# Designing a nanobody against a Thalassovita HdeA/HdeB family protein

The target was an HdeA/HdeB family protein from Thalassovita.

Target sequence: MIRALTRALTIAALVTAAPALAETAQERQQRCGIQTGIVQQAVTLRAGRKSQKGATRRILRSDAIAGTKYERNVDILVQWVYGLPQDQLTDDTVTTFEAACNDYKQ

Starting nanobody, numbered sequentially along the chain: QVQLVESGGSLVQPGGSLRLSCAASGRTFLISAIGWFRQAPGKEREFVAAITLSDGSTNYADSAKGRFTLSRDNTKNTVYLQMNSLKPDDTAVYYCAALLPFDIDRGEENYSYWGQGTQVTVSS

The predicted pose of the binder on its target:
Amino acid sequence: MIRALTRALTIAALVTAAPALAETAQERQQRCGIQTGIVQQAVTLRAGRKSQKGATRRILRSDAIAGTKYERNVDILVQWVYGLPQDQLTDDTVTTFEAACNDYKQ
Amino acid sequence: QVQLVESGGSLVQPGGSLRLSCAASGRTFLISAIGWFRQAPGKEREFVAAITLSDGSTNYADSAKGRFTLSRDNTKNTVYLQMNSLKPDDTAVYYCAALLPFDIDRGEENYSYWGQGTQVTVSS
């Protein structure tokens, strides 16, 4: 009886780490949820006749935004909302923003 | 989502004038600002000027102040860069770019969509 020497192949798992800077689909959904939330708040505040500066300050102080990386994004999102034509201050615009955000890969 | 096409680049003499156009198409309602950038051979790309579409406010690099003027035509989704008193140092490929509000992890001048560029040459 010839016993075949079984060489145990050590399977080195090829862990190809995704680039650390690439946004996953879950991270994009989270970002777009937060950014859409800022847009929705800005739409509501503008419809309630809050000034652009007043809306920016209110959103920056909110629990969802204060101390987060999104602080540096609030002014451009609010500015974008306040530049919309009046007839575009609608739920459709907020929904379209979220869809476009999810199509934008960071 | 957004496409940008530059036009109007040409050869001009020092002291001459040129108007560049940046035509936007696609989801243009997402654009918050249009910026102009330039890159000379062997140099880093540099900011030239930007216009904020919500209020029309403008911002110019020091090299552009007093010589270059931004304007827009809302009916055509087009931004213009009027360049006067051109110098040989203004020779570059000029790019327009669109700032969208989605990108929070980039540097302060991160524009999301770029045109393919138009060549400006200032030479006697």

All structures and binding changes here were computed predictions, and none was measured.

## Round 1

Asparagine in place of the binder's Ser32 seemed to leave predicted affinity about where it was. Both side chains packed against the target's Ile76 from CDR1, and the longer asparagine also hydrogen-bonded to the target's Gln79. Meanwhile, the binder's Gln1 lost its hydrogen bond to the backbone of the target's Ala100, which may have offset the gain. The starting design remained the baseline.

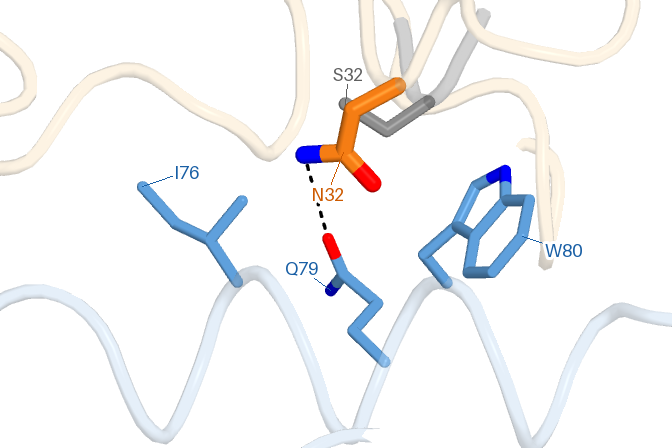
Asparagine in place of Ser32 near the target's Ile76, Gln79 and Trp80, with the old side chain gray, the new one orange and target residues blue. Only one of the repeated predictions is pictured each time, with dashes for its possible hydrogen bonds; the text goes by what most predictions agree on, which may be fewer bonds.

## Round 2

The variant with leucine in place of Phe29 and tryptophan in place of Phe102 was predicted to gain affinity. In CDR1, residue 29 kept its backbone hydrogen bond to the target's Trp80, but its packing moved from Trp80 and Thr96 to Leu84 and Gln88. In CDR3, tryptophan kept phenylalanine's backbone bond to the target's Gln35 and its packing on Phe97, Ala100, Cys101 and Tyr104. The larger ring may have filled this mostly hydrophobic site better, though this round could not divide the credit. Both substitutions entered the baseline.

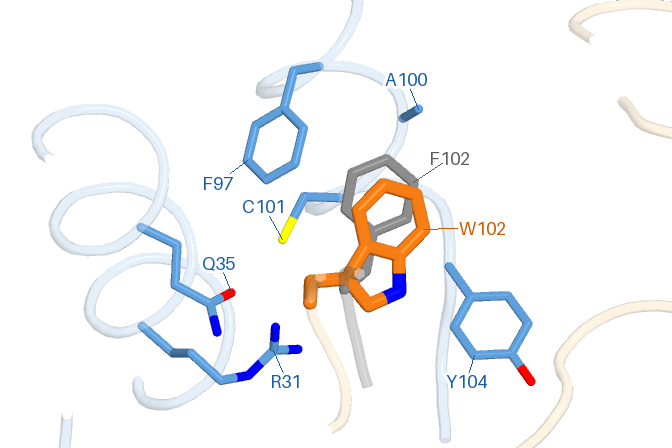
Tryptophan in place of Phe102 among the target's Gln35, Phe97, Ala100, Cys101 and Tyr104, with the old binder laid onto the new pose.

## Round 3

For valine in place of the binder's Ile34, the takeaway was that predicted binding held roughly steady. Neither residue at this CDR1 position made lasting contact with the target, so removing a methyl group probably mattered little. The binder's Tyr113 began packing on the target's Tyr104, without evident benefit. Isoleucine was retained.

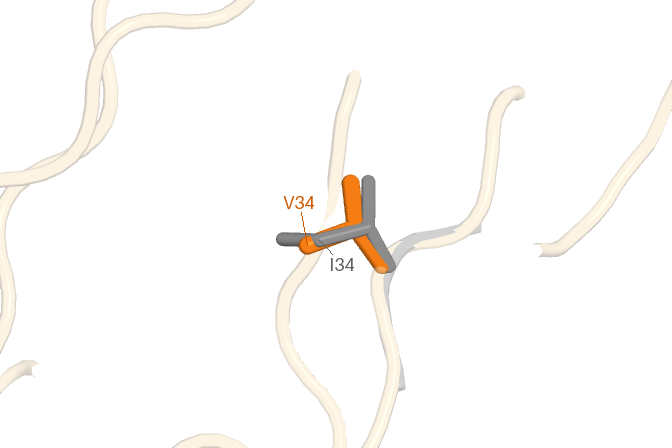
Valine in place of Ile34, with no target residue close enough to draw.

## Round 4

Here the binder carried aspartate in place of Glu109 and serine in place of Asn110, and it outperformed the baseline in predicted binding. Neither CDR3 position touched the target steadily, before or after. Further along the loop, Ser112 gained a backbone hydrogen bond to the target's Tyr104, and Tyr113 packed on the same residue. The shorter side chains may have helped the loop settle there, though neither was tested alone. The pair was carried forward.

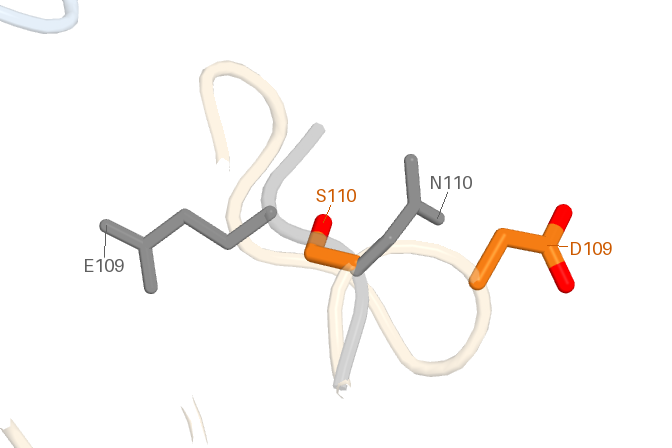
Aspartate and serine in place of Glu109 and Asn110, with the old binder laid onto the new pose and no target residue close enough to draw.

## Round 5

If leucine went in place of the binder's Trp102, the baseline was expected to remain the better binder. Leucine kept the backbone bond to the target's Gln35 and still touched Phe97, Cys101 and Tyr104, but it no longer reached Ala100. The binder's Pro101 also lost the target's Phe97, and the contacts gained in round 4 disappeared. Hydrophobicity alone apparently could not replace a broad ring, and tryptophan stayed.

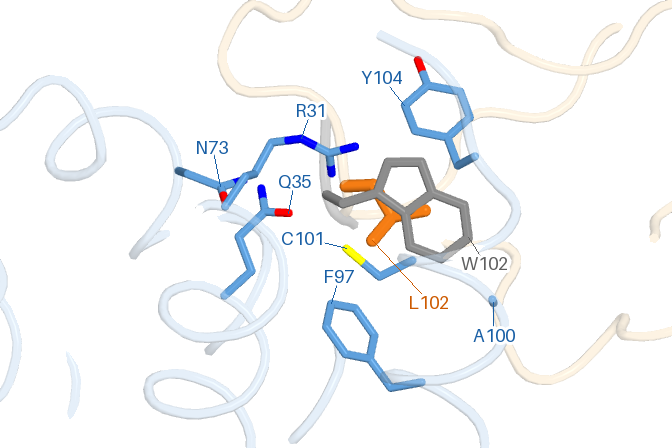
Leucine in place of Trp102 near the target's Gln35, Phe97, Ala100, Cys101 and Tyr104.

## Round 6

Phenylalanine in place of Leu29, together with threonine in place of Ser112, was flagged in the prediction as probably much looser than the baseline. The binder's pose shifted. Phenylalanine packed on the target's Trp80, Leu84 and Thr96, giving up Gln88, while threonine still touched the target's Tyr104 but lacked serine's backbone bond to it. The binder's Pro101 and Trp102 lost their backbone bonds to the target's Asn73 and Gln35, respectively. Either bulkier side chain could have unseated CDR3, and neither was kept.

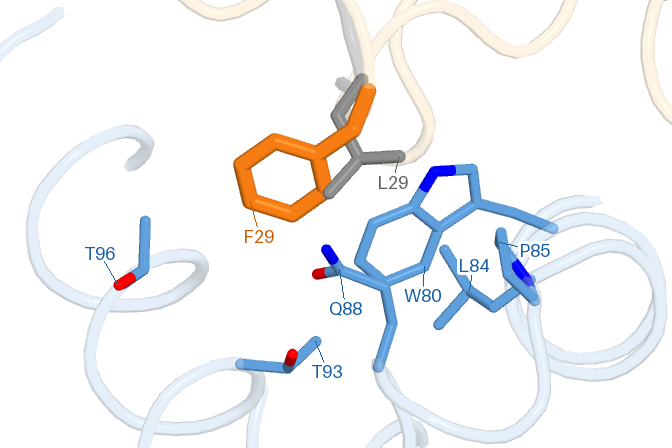
Phenylalanine in place of Leu29 near the target's Trp80, Leu84, Gln88 and Thr96.

## Round 7

Glycine in place of the binder's Leu30 appeared to leave predicted affinity far lower. In the baseline, this CDR1 leucine lay against the target's Trp80 and Phe97, while the variant could not be placed reliably on the target at all. Glycine offers no side chain to cover those aromatic rings and also makes a loop more flexible, so both effects may have contributed. Leucine was retained.

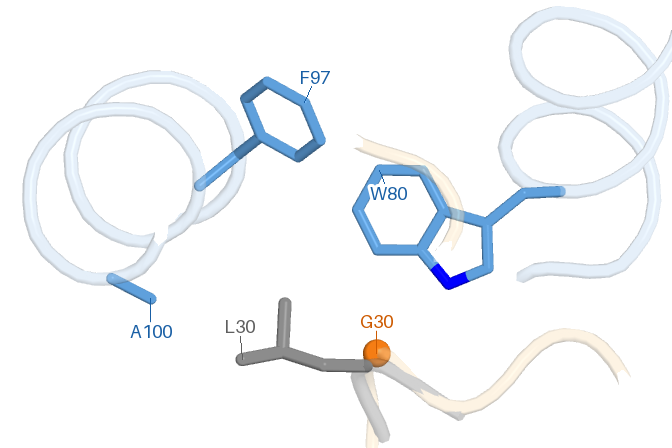
Glycine in place of Leu30 near the target's Trp80, Phe97 and Ala100, with the variant laid onto the earlier design's pose.

## Round 8

The variant with leucine in place of the binder's Ile104 was expected to keep about the baseline's affinity. Isoleucine had packed on the target's Tyr70, Arg72 and Asn73. Leucine packed on Lys69, Tyr70 and Asn73 and formed a backbone hydrogen bond to Arg72. This CDR3 position seemed to accept either branching pattern in a side chain of that size. The baseline was unchanged.

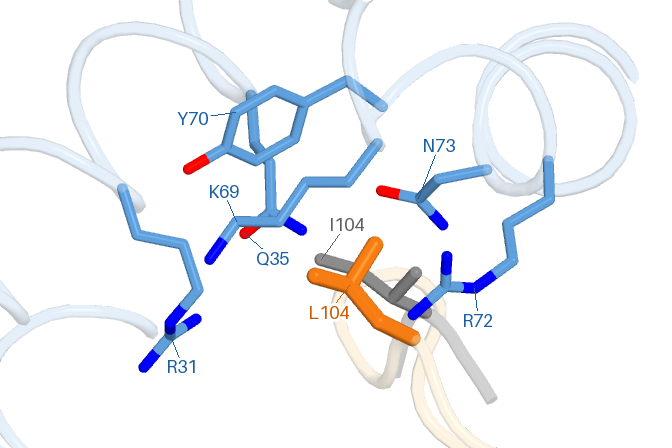
Leucine in place of Ile104 near the target's Lys69, Tyr70, Arg72 and Asn73.

## Round 9

With phenylalanine in place of the binder's Trp102, the lesson was that predicted binding deteriorated. Phenylalanine packed on the same target residues and even added a backbone hydrogen bond to the target's Arg31, although the binder's Ser54 in CDR2 lost its bond to the target's Gln79. Together with round 5, this suggested that the size of tryptophan's ring mattered in a way the contact partners alone did not reveal. Tryptophan stayed.

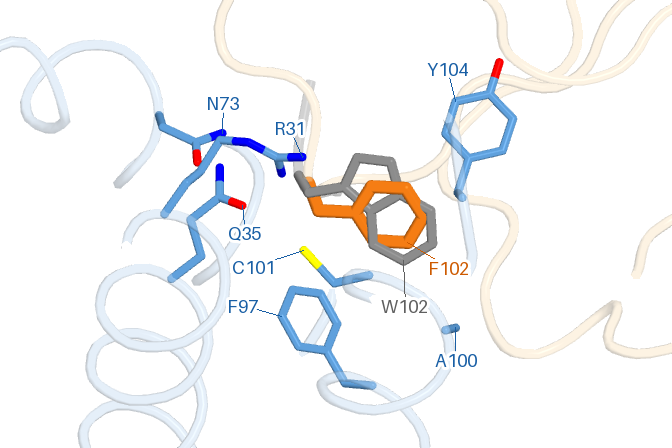
Phenylalanine in place of Trp102 near the target's Arg31, Gln35, Phe97, Ala100 and Tyr104.

## Round 10

This version carried serine in place of the binder's Asp103, and it surpassed the baseline in modelled binding. The CDR3 aspartate had only grazed the target's Asn73, Ile76 and Gln106, whereas the serine residue made a backbone hydrogen bond to Asn73. A charge without a partner is costly to shield from water, so a small neutral residue may have sat more comfortably here. Serine joined the baseline.

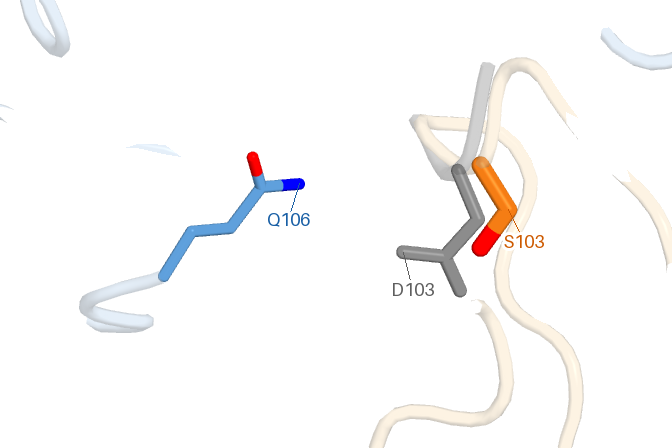
Serine in place of the binder's Asp103, with the target's Gln106 drawn.

## Round 11

Had arginine gone in place of the binder's Leu30, the baseline would have been by far the better binder, according to the prediction. As with glycine, no dependable arrangement of the complex emerged. Since removing the side chain and making it long and charged both had this result, leucine's nonpolar packing on the target's Trp80 and Phe97 looked central to the interface. It was kept.

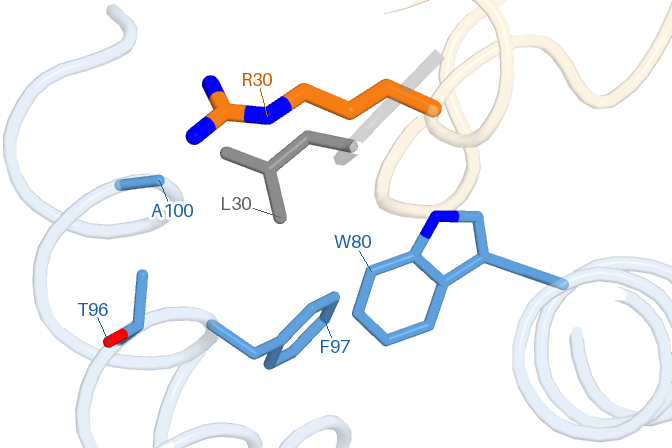
Arginine in place of Leu30 near the target's Trp80, Thr96, Phe97 and Ala100.

## Round 12

Phenylalanine in place of the binder's Trp102, now alongside Ser103, was marked as probably looser than the baseline in the computed comparison. It again preserved the local packing and added a backbone bond to the target's Arg31. This time the binder's Arg27, Leu30 and Pro101 lost contacts with the target's Ala100, Phe97 and Asn73, respectively. The preference for tryptophan thus survived a change of neighbor, and the baseline stood.

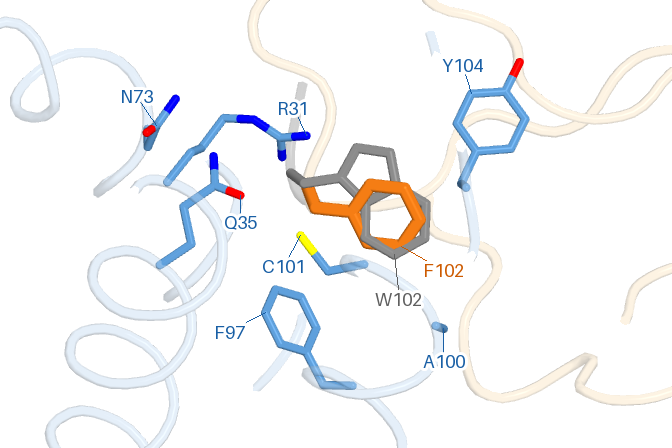
Phenylalanine in place of Trp102 among the target's Arg31, Gln35, Asn73, Phe97 and Tyr104.

## Round 13

Serine in place of the binder's Gly107 seemed to leave predicted affinity higher. Neither residue had a stable contact with the target. The backbone bonding to the target's Asn73 passed from the binder's Pro101 and Ser103 to Trp102, and the binder's Asp55 lost a hydrogen bond to the target's Gln79. These exchanges did not clearly explain the gain, though serine may have restrained CDR3 in a useful shape. The substitution entered the baseline.

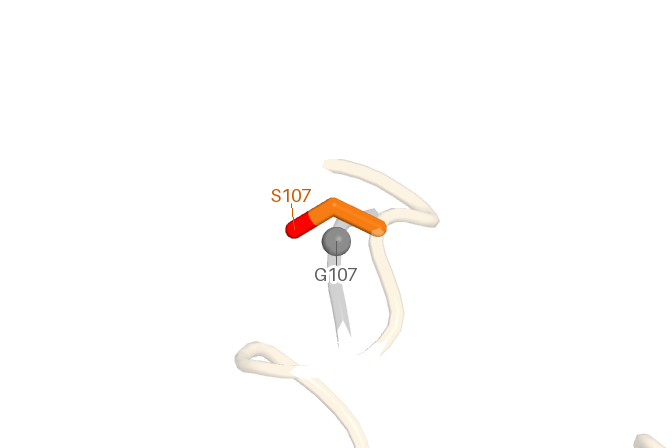
Serine in place of Gly107, with no target residue close enough to draw.

## Round 14

The variant with alanine in place of the binder's Ser112 was predicted to lose affinity. Alanine still packed on the target's Tyr104, but the backbone bond to it was gone, as it had been with threonine. Serine's small polar side chain may have helped position that backbone. A new salt bridge from the binder's Arg106 to the target's Asp75 did not compensate, and serine stayed.

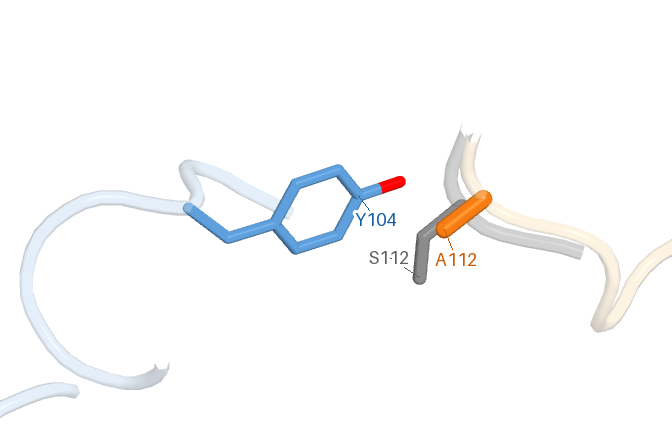
Alanine in place of Ser112 beside the target's Tyr104.

## Round 15

The takeaway for tyrosine in place of the binder's Ser103 was that modelled binding deteriorated sharply. Serine by now only brushed the target, while tyrosine packed on its Lys69, Tyr70, Arg72 and Asn73 and made a backbone bond to Gln35. However, the binder's Ile104 and Asp105 lost their packing and salt bridge with the target's Arg72, and Pro101 lost the target's Phe97. The large ring probably made its contacts by displacing its neighbors. Serine was retained.

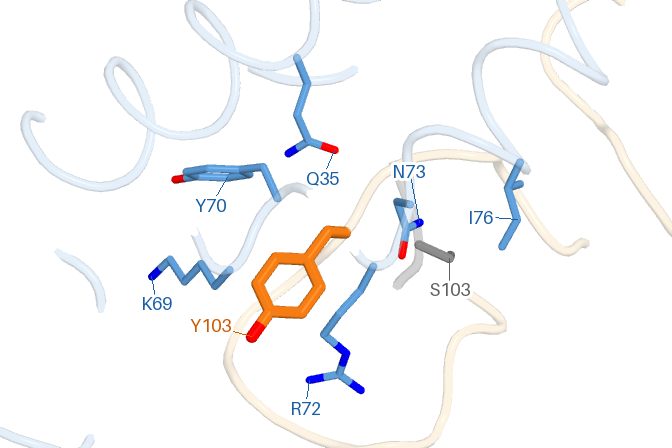
Tyrosine in place of Ser103 near the target's Gln35, Lys69, Tyr70, Arg72 and Asn73.

## Round 16

Here the binder carried tryptophan in place of both Ile104 and Tyr113, and it fell short of the baseline in predicted binding. Isoleucine had packed on the target's Arg72, and Trp104 extended that contact to Arg31, Lys69, Tyr70 and Asn73. Trp113, however, lost tyrosine's contact with the target's Tyr104. In CDR1, Arg27 lost its salt bridge to the target's Asp103, and Leu30 left the target's Trp80. Either substitution could have been responsible, and both were dropped.

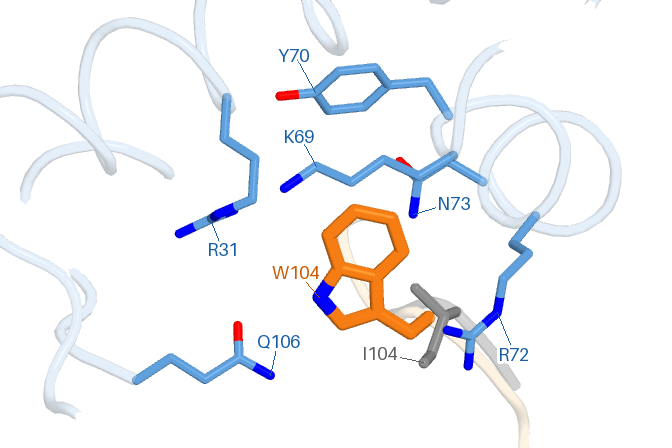
Tryptophan in place of Ile104 near the target's Arg31, Lys69, Tyr70, Arg72 and Asn73.

## Round 17

If threonine went in place of the binder's Tyr113, the baseline was expected to bind better. Like tryptophan, threonine failed to maintain contact with the target's Tyr104, suggesting that tyrosine's particular reach and shape suited this end of CDR3. As in round 14, the binder's Arg106 gained a salt bridge to the target's Asp75 while Pro101 lost the target's Leu77. Tyrosine stayed.

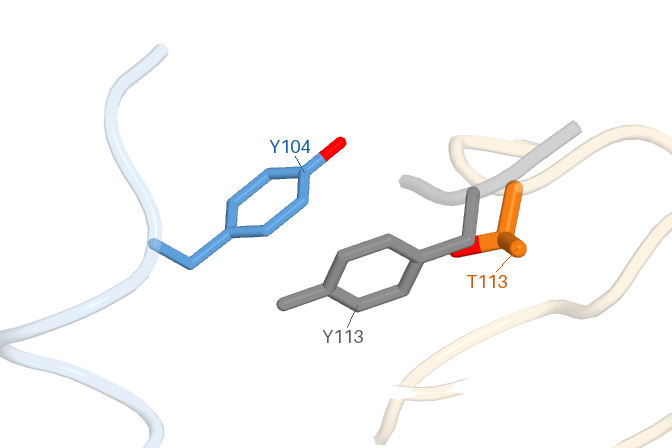
Threonine in place of Tyr113, with the target's Tyr104 drawn.

## Round 18

Valine in place of the binder's Leu29 was flagged as probably indistinguishable from the baseline in predicted affinity. It kept the backbone bond to the target's Trp80 and the packing on Gln88, but no longer reached Leu84. The binder's Arg27 and Leu30 picked up the target's Thr96, perhaps offsetting both that loss and a broken salt bridge between the binder's Asp105 and the target's Arg72. Leucine remained.

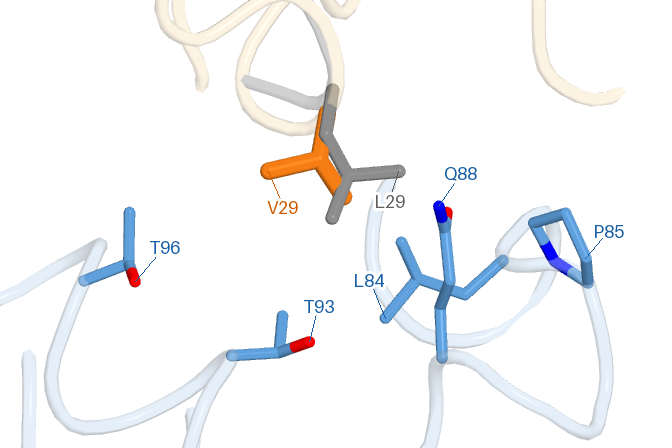
Valine in place of Leu29 near the target's Leu84, Gln88 and Thr96.

## Round 19

Isoleucine in place of both Leu29 and Ser103 appeared to leave the binder's predicted affinity far lower. Ile29 preserved leucine's contacts and added the target's Thr93, while Ile103, like serine, made only glancing contact. The binder's Leu30, Pro101 and Trp102 lost contacts with the target's Phe97, Leu77 and Asn73, respectively. The results with valine at 29 and tyrosine at 103 made bulk at 103 the likelier cause, but the pairing left this unproven. Neither substitution was kept.

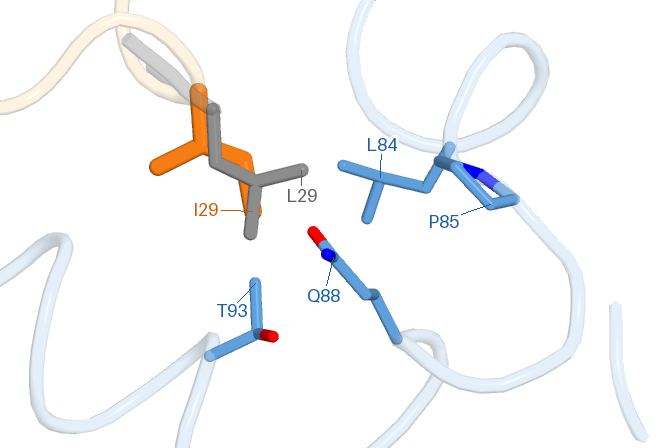
Isoleucine in place of Leu29 near the target's Leu84, Pro85, Gln88 and Thr93.

## The final design and what the target favored

The best design was the baseline set in round 13: QVQLVESGGSLVQPGGSLRLSCAASGRTLLISAIGWFRQAPGKEREFVAAITLSDGSTNYADSAKGRFTLSRDNTKNTVYLQMNSLKPDDTAVYYCAALLPWSIDRSEDSYSYWGQGTQVTVSS

It carried Leu29, Trp102, Ser103, Ser107, Asp109 and Ser110 as changes from the start. It was predicted to bind far better than the starting nanobody, with a confidently modelled interface.

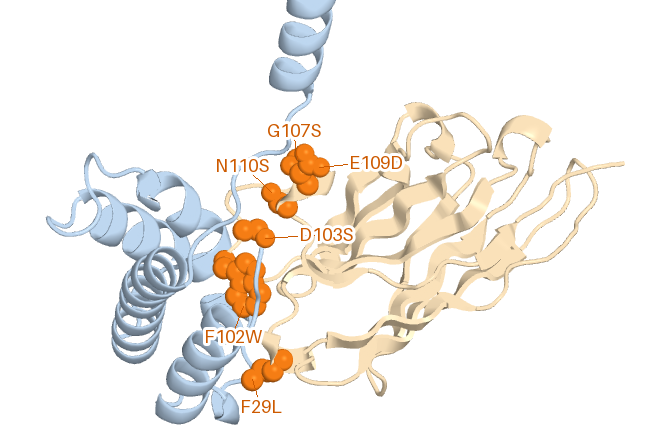
The final complex, with the target pale blue, the binder pale orange and the side chains that differ from the start as orange spheres.

The predictions favored nonpolar cover for the target's helical surface. The binder's Leu30 and Pro101 lay on the target's Trp80 and Phe97, and Trp102 packed on its Phe97, Ala100, Cys101 and Tyr104, with backbone bonds to Gln35 and Asn73. Binder position 30 favored leucine strongly over glycine or arginine, and position 102 favored tryptophan over phenylalanine or leucine.

Around this core, the binder's Ser112 and Tyr113 held the target's Tyr104, and every variant that replaced either was predicted to bind less well. Binder positions 29 and 104 accepted modest aliphatic side chains: leucine or valine at 29, and isoleucine or leucine at 104. Salt bridges joined the binder's Arg27 to the target's Asp103 and the binder's Asp105 to the target's Arg72, although neither binder residue was varied.

Within CDR3, the predictions favored serine at 103 and 107, and aspartate with serine at 109 and 110, even though these residues made little or no direct contact. They argued against bulk at binder position 103, and against any large side chain that gained contacts of its own while its neighbors lost theirs.